Substitutions in a minibinder against a PadR-family transcriptional regulator

The target is a PadR-family transcriptional regulator from Actinomycetota, possibly a single domain of the full protein. The site considered here is a mostly helical surface with an adjoining loop.

Target sequence: MSSPRTTTTYALLGLLMARPWTTYELAKQVHRSLNWFWPRAERKLYDEPKRLVADGLATATKAATGKRPRTVYGITNAGRAELRRWLGEPPAPRSSEFEGMVKVFFADAGSLSQLTTTLNRIEEEAAERIGALAAMAAVGADVPEFPERLHINALCLRLQLEQEATVLRWADWARDSVGEWKDARDPGSWDARAVLTRLAADARAVTAVVEPHARPA

Starting binder, 70 residues: MNKKERKEYYKRVYKSAKKYMKEQIKDGLKKEIIIKYVEKYVSYALDKFYDDETKKEKKEIIRKLKRLLK

Predicted structure:
Amino acid sequence: MSSPRTTTTYALLGLLMARPWTTYELAKQVHRSLNWFWPRAERKLYDEPKRLVADGLATATKAATGKRPRTVYGITNAGRAELRRWLGEPPAPRSSEFEGMVKVFFADAGSLSQLTTTLNRIEEEAAERIGALAAMAAVGADVPEFPERLHINALCLRLQLEQEATVLRWADWARDSVGEWKDARDPGSWDARAVLTRLAADARAVTAVVEPHARPA
Amino acid sequence: MNKKERKEYYKRVYKSAKKYMKEQIKDGLKKEIIIKYVEKYVSYALDKFYDDETKKEKKEIIRKLKRLLK
Repeated sequence: MSSPRTTTTYALLGLLMARPWTTYELAKQVHRSLNWFWPRAERKLYDEPKRLVADGLATATKAATGKRPRTVYGITNAGRAELRRWLGEPPAPRSSEFEGMVKVFFADAGSLSQLTTTLNRIEEEAAERIGALAAMAAVGADVPEFPERLHINALCLRLQLEQEATVLRWADWARDSVGEWKDARDPGSWDARAVLTRLAADARAVTAVVEPHARPA
Repeated sequence: MNKKERKEYYKRVYKSAKKYMKEQIKDGLKKEIIIKYVEKYVSYALDKFYDDETKKEKKEIIRKLKRLLK
């Protein structure tokens, strides 16, 4: 009994829409693009293309170029139709994995030095990712790999940049905040209650802009 | 992509990366940051090709651009 199709199934099928790929090329493309919002695809790179072939959604062709035989995967008309059908389904609820935040959430089990190191690494990673996004945007504007998909790439990259910029700004604020603490378990005069009150107000303000029905009369 | 098309693409990437580098210089970024950004640019533009020839060309383009920065 075959497993149900998953988001990884359709993500790989979507990459095959762009062009045929060897397994190696597909792995590289997942890393340089899809990993930004669906890194789970990386773990299924060797099994999922074979499953797509078995289901008639993709083809496997042997390419004997040079001295290494290679399997090239391509999409079928049935695969194109199935991807189109899946795009009509509402997306599953969002989820994310952010180990740095798990360490922040349990920081009171450690030292301020450990927390500060984690915050510095979160900030450093966000800056590195912003640099990568800047390069991707600049290449896309001038020497695009898939010119016919620029509008899709622009939508995706804009959100990714906004997310990383938010993490960067948060990390800076968090470092400043933690700098006022006496200990990981003792914030001293840093007023957590005032911070939470401000956050509640900020959340209401954001909700009012997005949903007019929620605005007070 | 045939040999001629590939050679033309490498030339386009070099010219485009050089333009990108000049924009970073105009923005006043430090040399070390410009090098990182240009390396990311060239890598992203060429890493869609997975052969040894392209890896060599990537290194050569980066070397040329670094010389211009010095």

All structures and binding outcomes described here come from computation, not measurement. Each round alters the baseline, meaning the best design so far. Substitutions are always in the binder, and target residues are labelled as such.

Round 1. Y9F/K19E/Y44F/Y50A removes two hydroxyls, reverses a charge in helix 1 and trims a loop tyrosine. The starting design has no reliable placement on the target, so the original residues have no assignable contacts. The sequence containing these substitutions is predicted to bind more loosely. It too lacks a dependable pose.

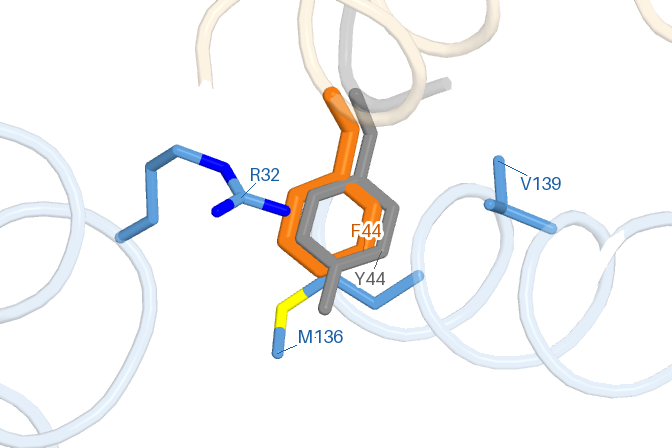
Y44F near target R32, M136 and V139, with the old side chain gray, the new one orange and target residues blue. Throughout, dashed lines are the polar contacts of just the one model drawn; some don't hold up in repeat predictions, and the text doesn't count them.

Round 2. Y9F/K19N/K40T/Y50W replaces two helical lysines with neutral polar residues and alters two aromatics. Judged against the baseline, this variant's modelled hold on the target is looser. No trustworthy interface emerges to explain why.

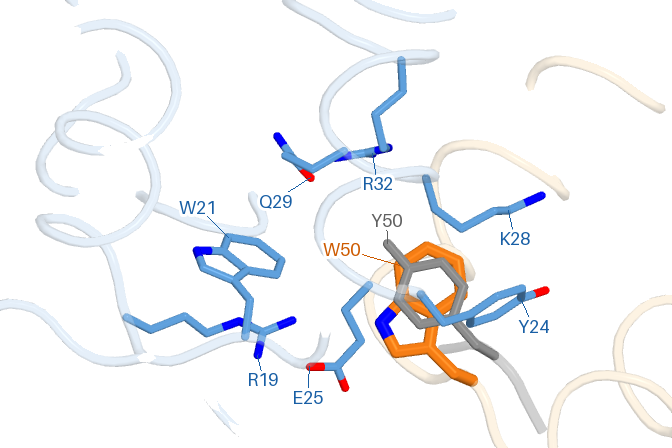
Y50W with nearby target residues, including W21, Y24 and K28.

Round 3. K19L/Y37H/Y41E/D47T puts a leucine in helix 1 and exchanges two tyrosines and an aspartate in helix 2 for other polar residues. The variant is expected to associate less readily than the baseline. Its position on the target remains uncertain.

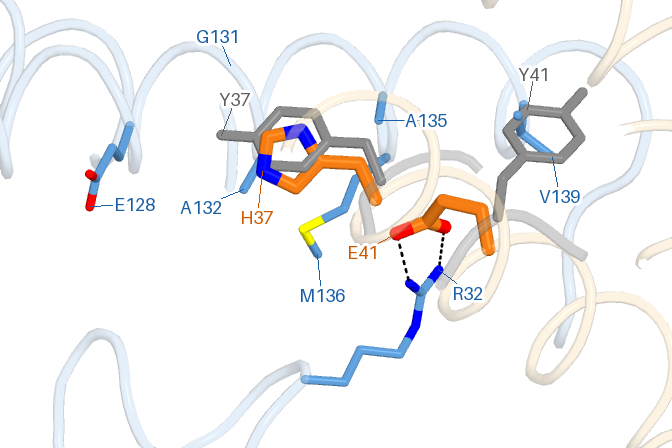
Y41E and Y37H near target A132, A135 and M136, with the old binder laid onto the new pose.

Round 4. R12P/Y41W/D47L/K48R places a proline in helix 1, adds hydrophobic bulk to helix 2 and changes a basic residue in the following loop. If these substitutions are introduced, binding is predicted to weaken. Proline may disturb the helix, but there is no settled pose and no substitution is isolated.

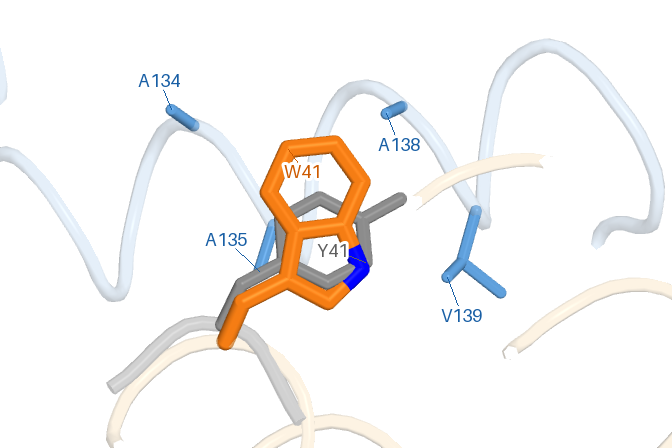
Y41W near target A134, A135, A138 and V139, with the old binder superimposed on the new pose.

Round 5. K19L/Y41R/A45M/D47R removes a charge from helix 1 and gives helix 2 two arginines and a methionine. The resulting sequence is computed to bind more loosely. Its placement is again unresolved, and the starting design remains the baseline.

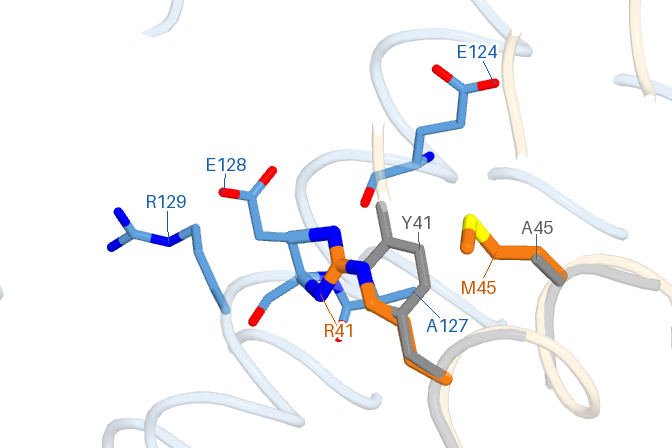
Y41R and A45M near target E124, A127, E128 and R129, with the old binder overlaid on the new pose.

Round 6. Y9H/K48R changes a ring in helix 1 and a lysine in the loop after helix 2, neither with known contacts. Against the baseline, the predicted hold is firmer, and both substitutions are carried forward. A defined pose appears, with H9 resting on target V143. R48 lies against target E145 and hydrogen-bonds to the backbone of target V143 and P144. Arginine's several hydrogen-bond donors plausibly suit this target loop, although this round alone cannot separate the two changes.

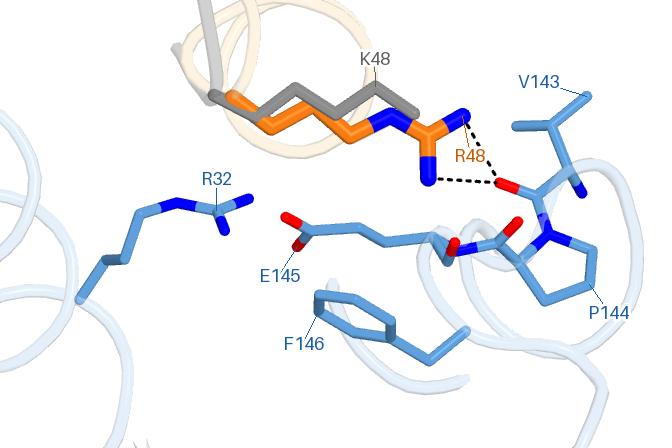
K48R with target R32, V143, P144, E145 and F146.

Round 7. R12K shortens a helix 1 side chain that lies against target V143. The variant is predicted to associate less readily and is set aside. K12 only grazes target V143. Binder H9 loses target V143, Y20 loses its hydrogen bond to target D142, and Y37 leaves target A134. These losses apparently outweigh a new salt bridge from K19 to target D142 and new contacts of Y37 and K40 with target G131.

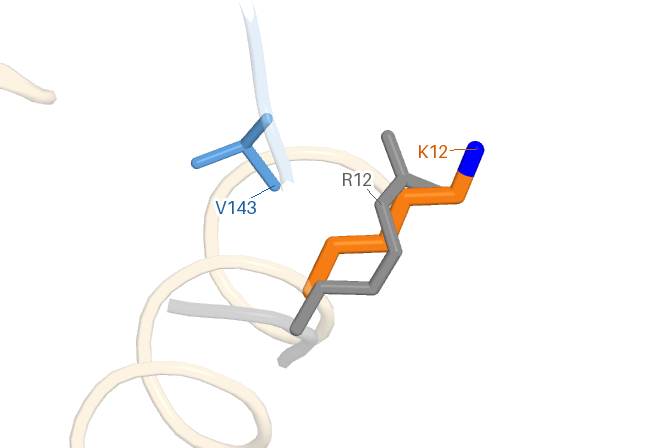
R12K beside target V143.

Round 8. Y20F/Y37W/K40Y/Y41F alters one position in helix 1 and three in helix 2. Beforehand, Y20 and Y41 both touch target A138 and hydrogen-bond to target D142, and Y41 also meets target V139. Y37 covers target A134 and A135, while K40 touches target A132 and hydrogen-bonds to the backbone of target E128. If all four are introduced, predicted binding improves greatly, and the variant becomes the baseline.

F20 now covers target A134, A135 and A138, and W37 covers target I130, G131 and A134. Y40 sits on target G131 and A132, while F41 retains target A138 and V139. Target D142 gains a contact with binder S16 and a salt bridge with binder K19. Binder Y44 moves from target A132 and A135 to target R32, and R48 loses its hydrogen bond to target P144. Glycine and alanines leave this target helix flat and nonpolar, which probably favors broad aromatic rings, but the credit belongs to the set as a whole.

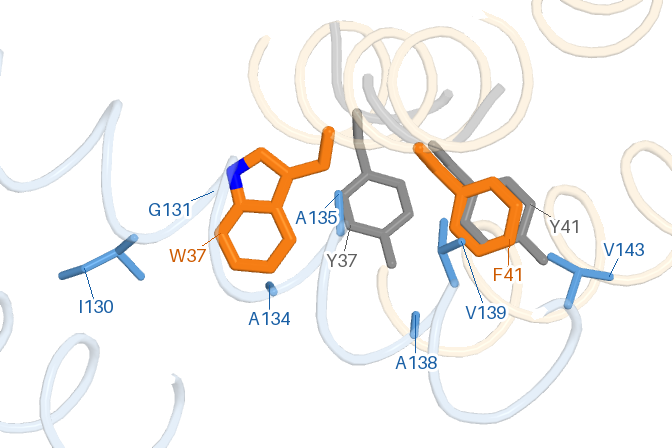
Y41F and Y37W with target residues including I130, G131, A134, A138 and V139.

Round 9. A45N puts a larger, polar side chain in helix 2, where alanine touches target V139. The sequence containing A45N is predicted to bind far more loosely and is not retained. The binder can no longer be placed reliably, perhaps because an amide is too bulky and too costly to bury against valine.

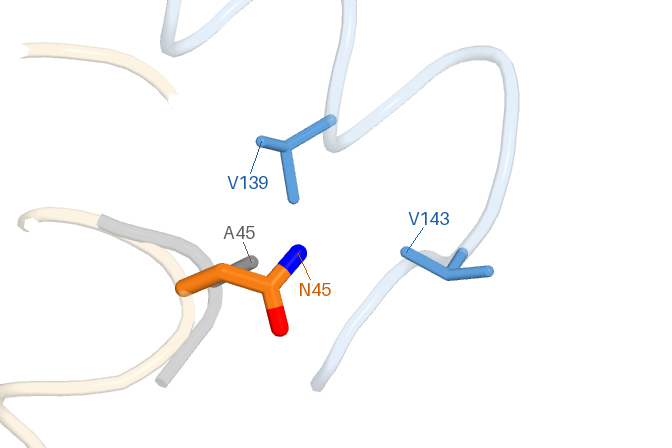
A45N with target V139 and V143.

Round 10. H9Y restores the original tyrosine in helix 1, where histidine now only brushes target V143. Judged against the baseline, the modelled hold is firmer, and Y9 is kept. The larger ring makes fuller contact with target V143, which likely explains the gain. This suggests that K48R drove the improvement in round 6, although the surrounding interface has since changed.

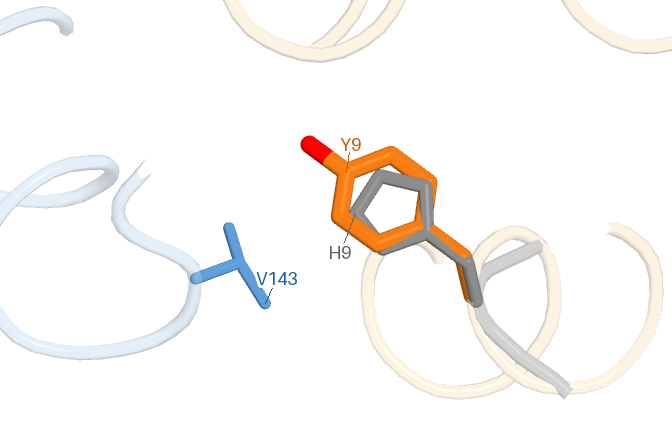
H9Y beside target V143.

Round 11. R12K is made on the current baseline, where R12 touches target V143 and hydrogen-bonds to the backbone of target D142. The variant is expected to associate about as readily as the baseline, which keeps R12. Lysine again scarcely reaches target V143, but binder S16 gains a hydrogen bond to target D142. That bond and the better-anchored surroundings may cushion a change that is costly in round 7.

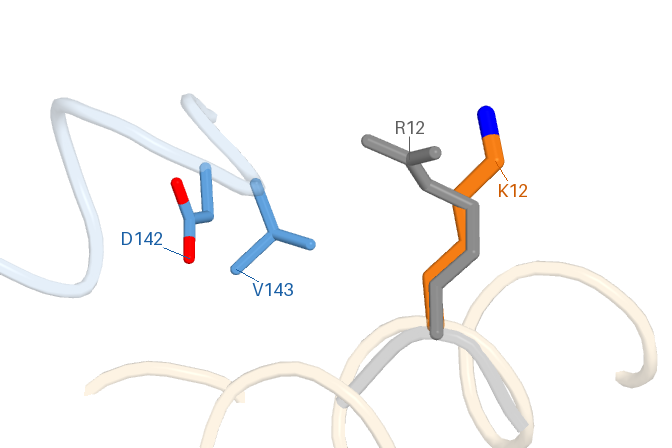
R12K with target D142 and V143.

Round 12. F20Y/Y40H/F49Q/Y50W changes four aromatics. F20 covers target A134, A135 and A138, and Y40 covers target G131 and A132. In the binder loop, Y50 meets target Y24, while F49 has no consistent partner. With these substitutions, computed binding weakens sharply, and the baseline stands. No dependable pose survives. More polar rings over the alanine-rich surface may contribute, but so may the loop changes.

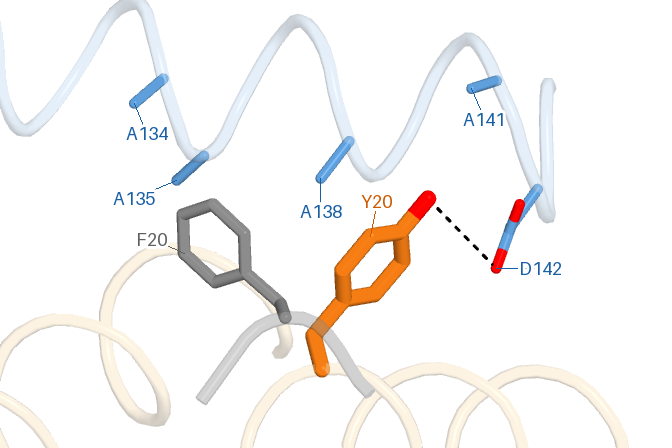
F20Y with target A134, A135, A138, A141 and D142.

Round 13. S16A/F20A/Y40H/R48E alters the same two helical aromatics, along with S16, which touches target D142, and R48, which forms a salt bridge with target E145. This sequence is predicted to bind far more loosely and is discarded. Its pose is undefined. Removing the F20 ring and setting a negative charge near target E145 are both plausible causes, though neither is tested alone.

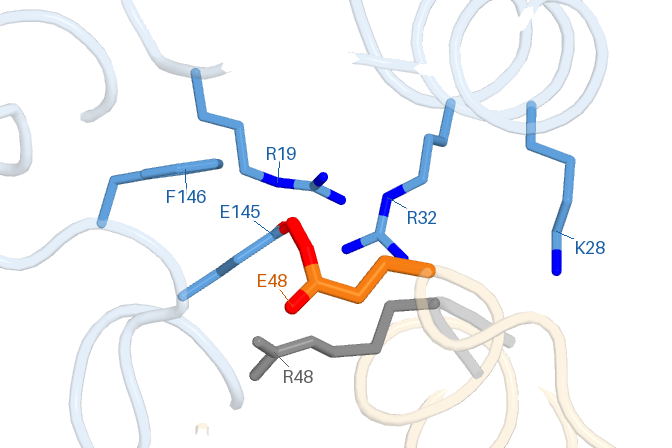
R48E with target residues including R32, E145 and F146.

Round 14. Y40W/F41M/R48T/Y50F spans helix 2 and the following loop. Y40 lies on target G131 and A132, F41 on target A138 and V139, R48 on target E145, and Y50 on target Y24. Relative to the baseline, the predicted hold is much looser, and the variant is dropped.

W40 shifts to target A132, A135 and M136, while M41 keeps the same partners. T48 trades the salt bridge for a hydrogen bond to target E145 and reaches target R19, W21, K28, Q29 and R32, and F50 adds target E25 and R70. However, binder W37 slides from target I130 and A134 to target E128 and A132, and A45 loses target V139. The added loop contacts seemingly cannot compensate for displaced helix packing and the lost charge pair.

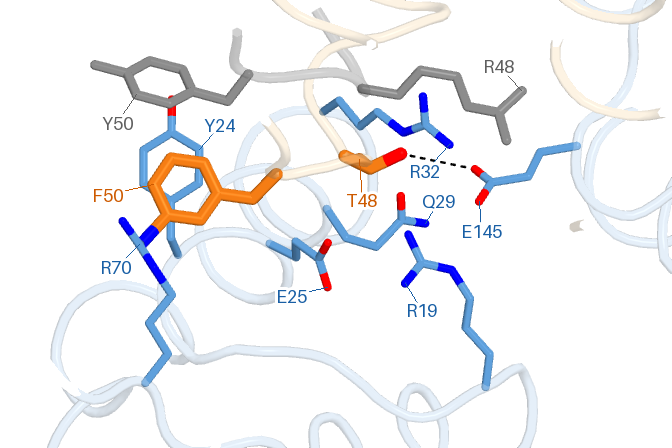
R48T and Y50F with target residues including R19, Y24, E25, R32 and E145.

Round 15. Y44W enlarges a helix 2 residue that touches target R32, M136 and V139 and makes a backbone hydrogen bond to target R32. The variant is modelled to associate less readily, so Y44 stays. Tryptophan keeps all the same contacts, which therefore do not explain the decline.

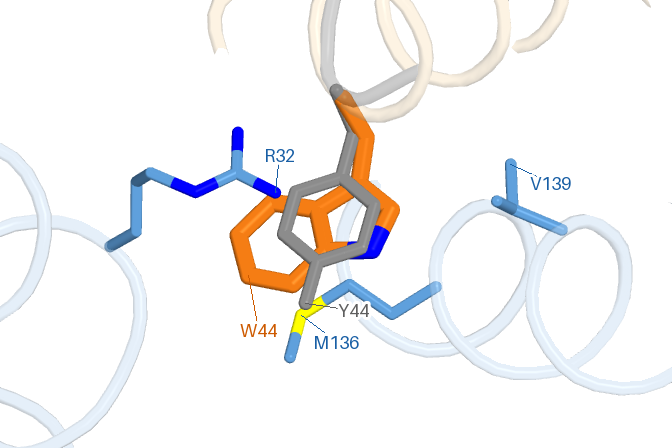
Y44W with target R32, M136 and V139.

Round 16. T54S removes a methyl group from a helix 3 residue with no persistent target contact. If it is introduced, predicted binding stays about the same, and the baseline is unchanged. S54 likewise has no regular partner. The salt bridge between binder R48 and target E145 disappears, suggesting that this pairing is not essential by itself.

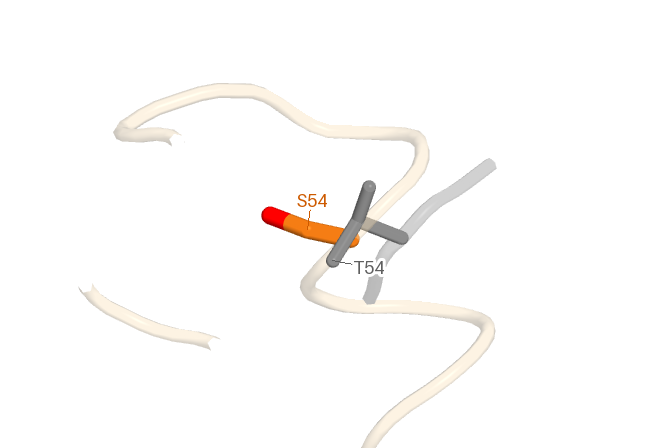
T54S, with no target residue close enough to be drawn.

Round 17. Y9H/R12H/Y44W/A45P changes Y9 and R12, which both touch target V143, and Y44 and A45, which both touch target V139. The sequence containing these substitutions is predicted to bind far more loosely and is not kept. It has no reliable pose. H9 and W44 each fare worse in single comparisons, and proline may distort helix 2, so several penalties probably combine.

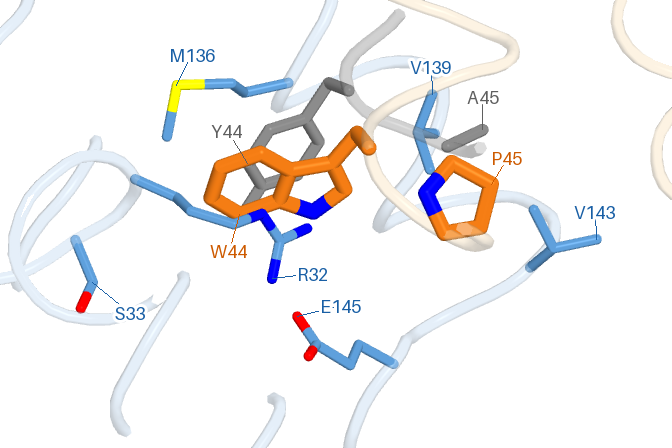
Y44W and A45P with target residues including R32, M136, V139 and V143.

The best design is the baseline established in round 10, which carries Y20F/Y37W/K40Y/Y41F/K48R relative to the start. It has a confidently modelled interface and is predicted to bind far better than the starting design.

Final sequence: MNKKERKEYYKRVYKSAKKFMKEQIKDGLKKEIIIKWVEYFVSYALDRFYDDETKKEKKEIIRKLKRLLK

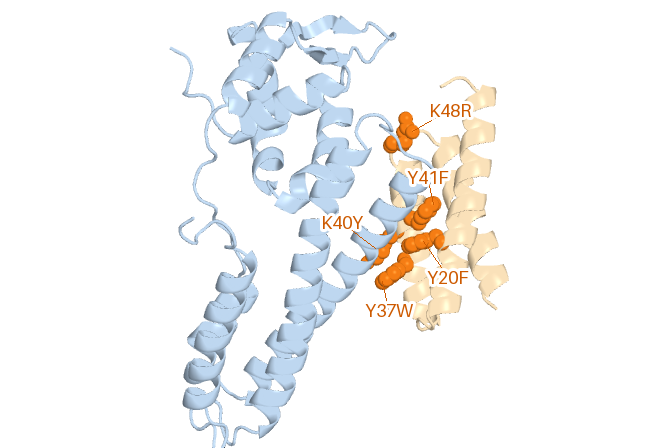
The final complex, with the target pale blue, the binder pale orange and side chains that differ from the start as orange spheres.

The predictions favor aromatic coverage of the target helix from I130 to V139, supplied jointly by binder F20, W37, Y40 and F41. Beside target V139, they prefer tyrosine to tryptophan at binder position 44 and a small, nonpolar alanine at position 45. Target V143 is best served by binder Y9 and R12, although lysine at 12 is tolerated in the more developed interface. Polar residues meet the acidic edge, with binder S16 and K19 at target D142 and binder R48 at target E145, while binder Y50 rests on target Y24.

The predictions disfavor asparagine at binder position 45 and, on the evidence of combined substitutions only, helical prolines, smaller or more polar residues in the aromatic patch, and an acidic residue at position 48. Extra peripheral contacts are not expected to help if the central helix packing is displaced.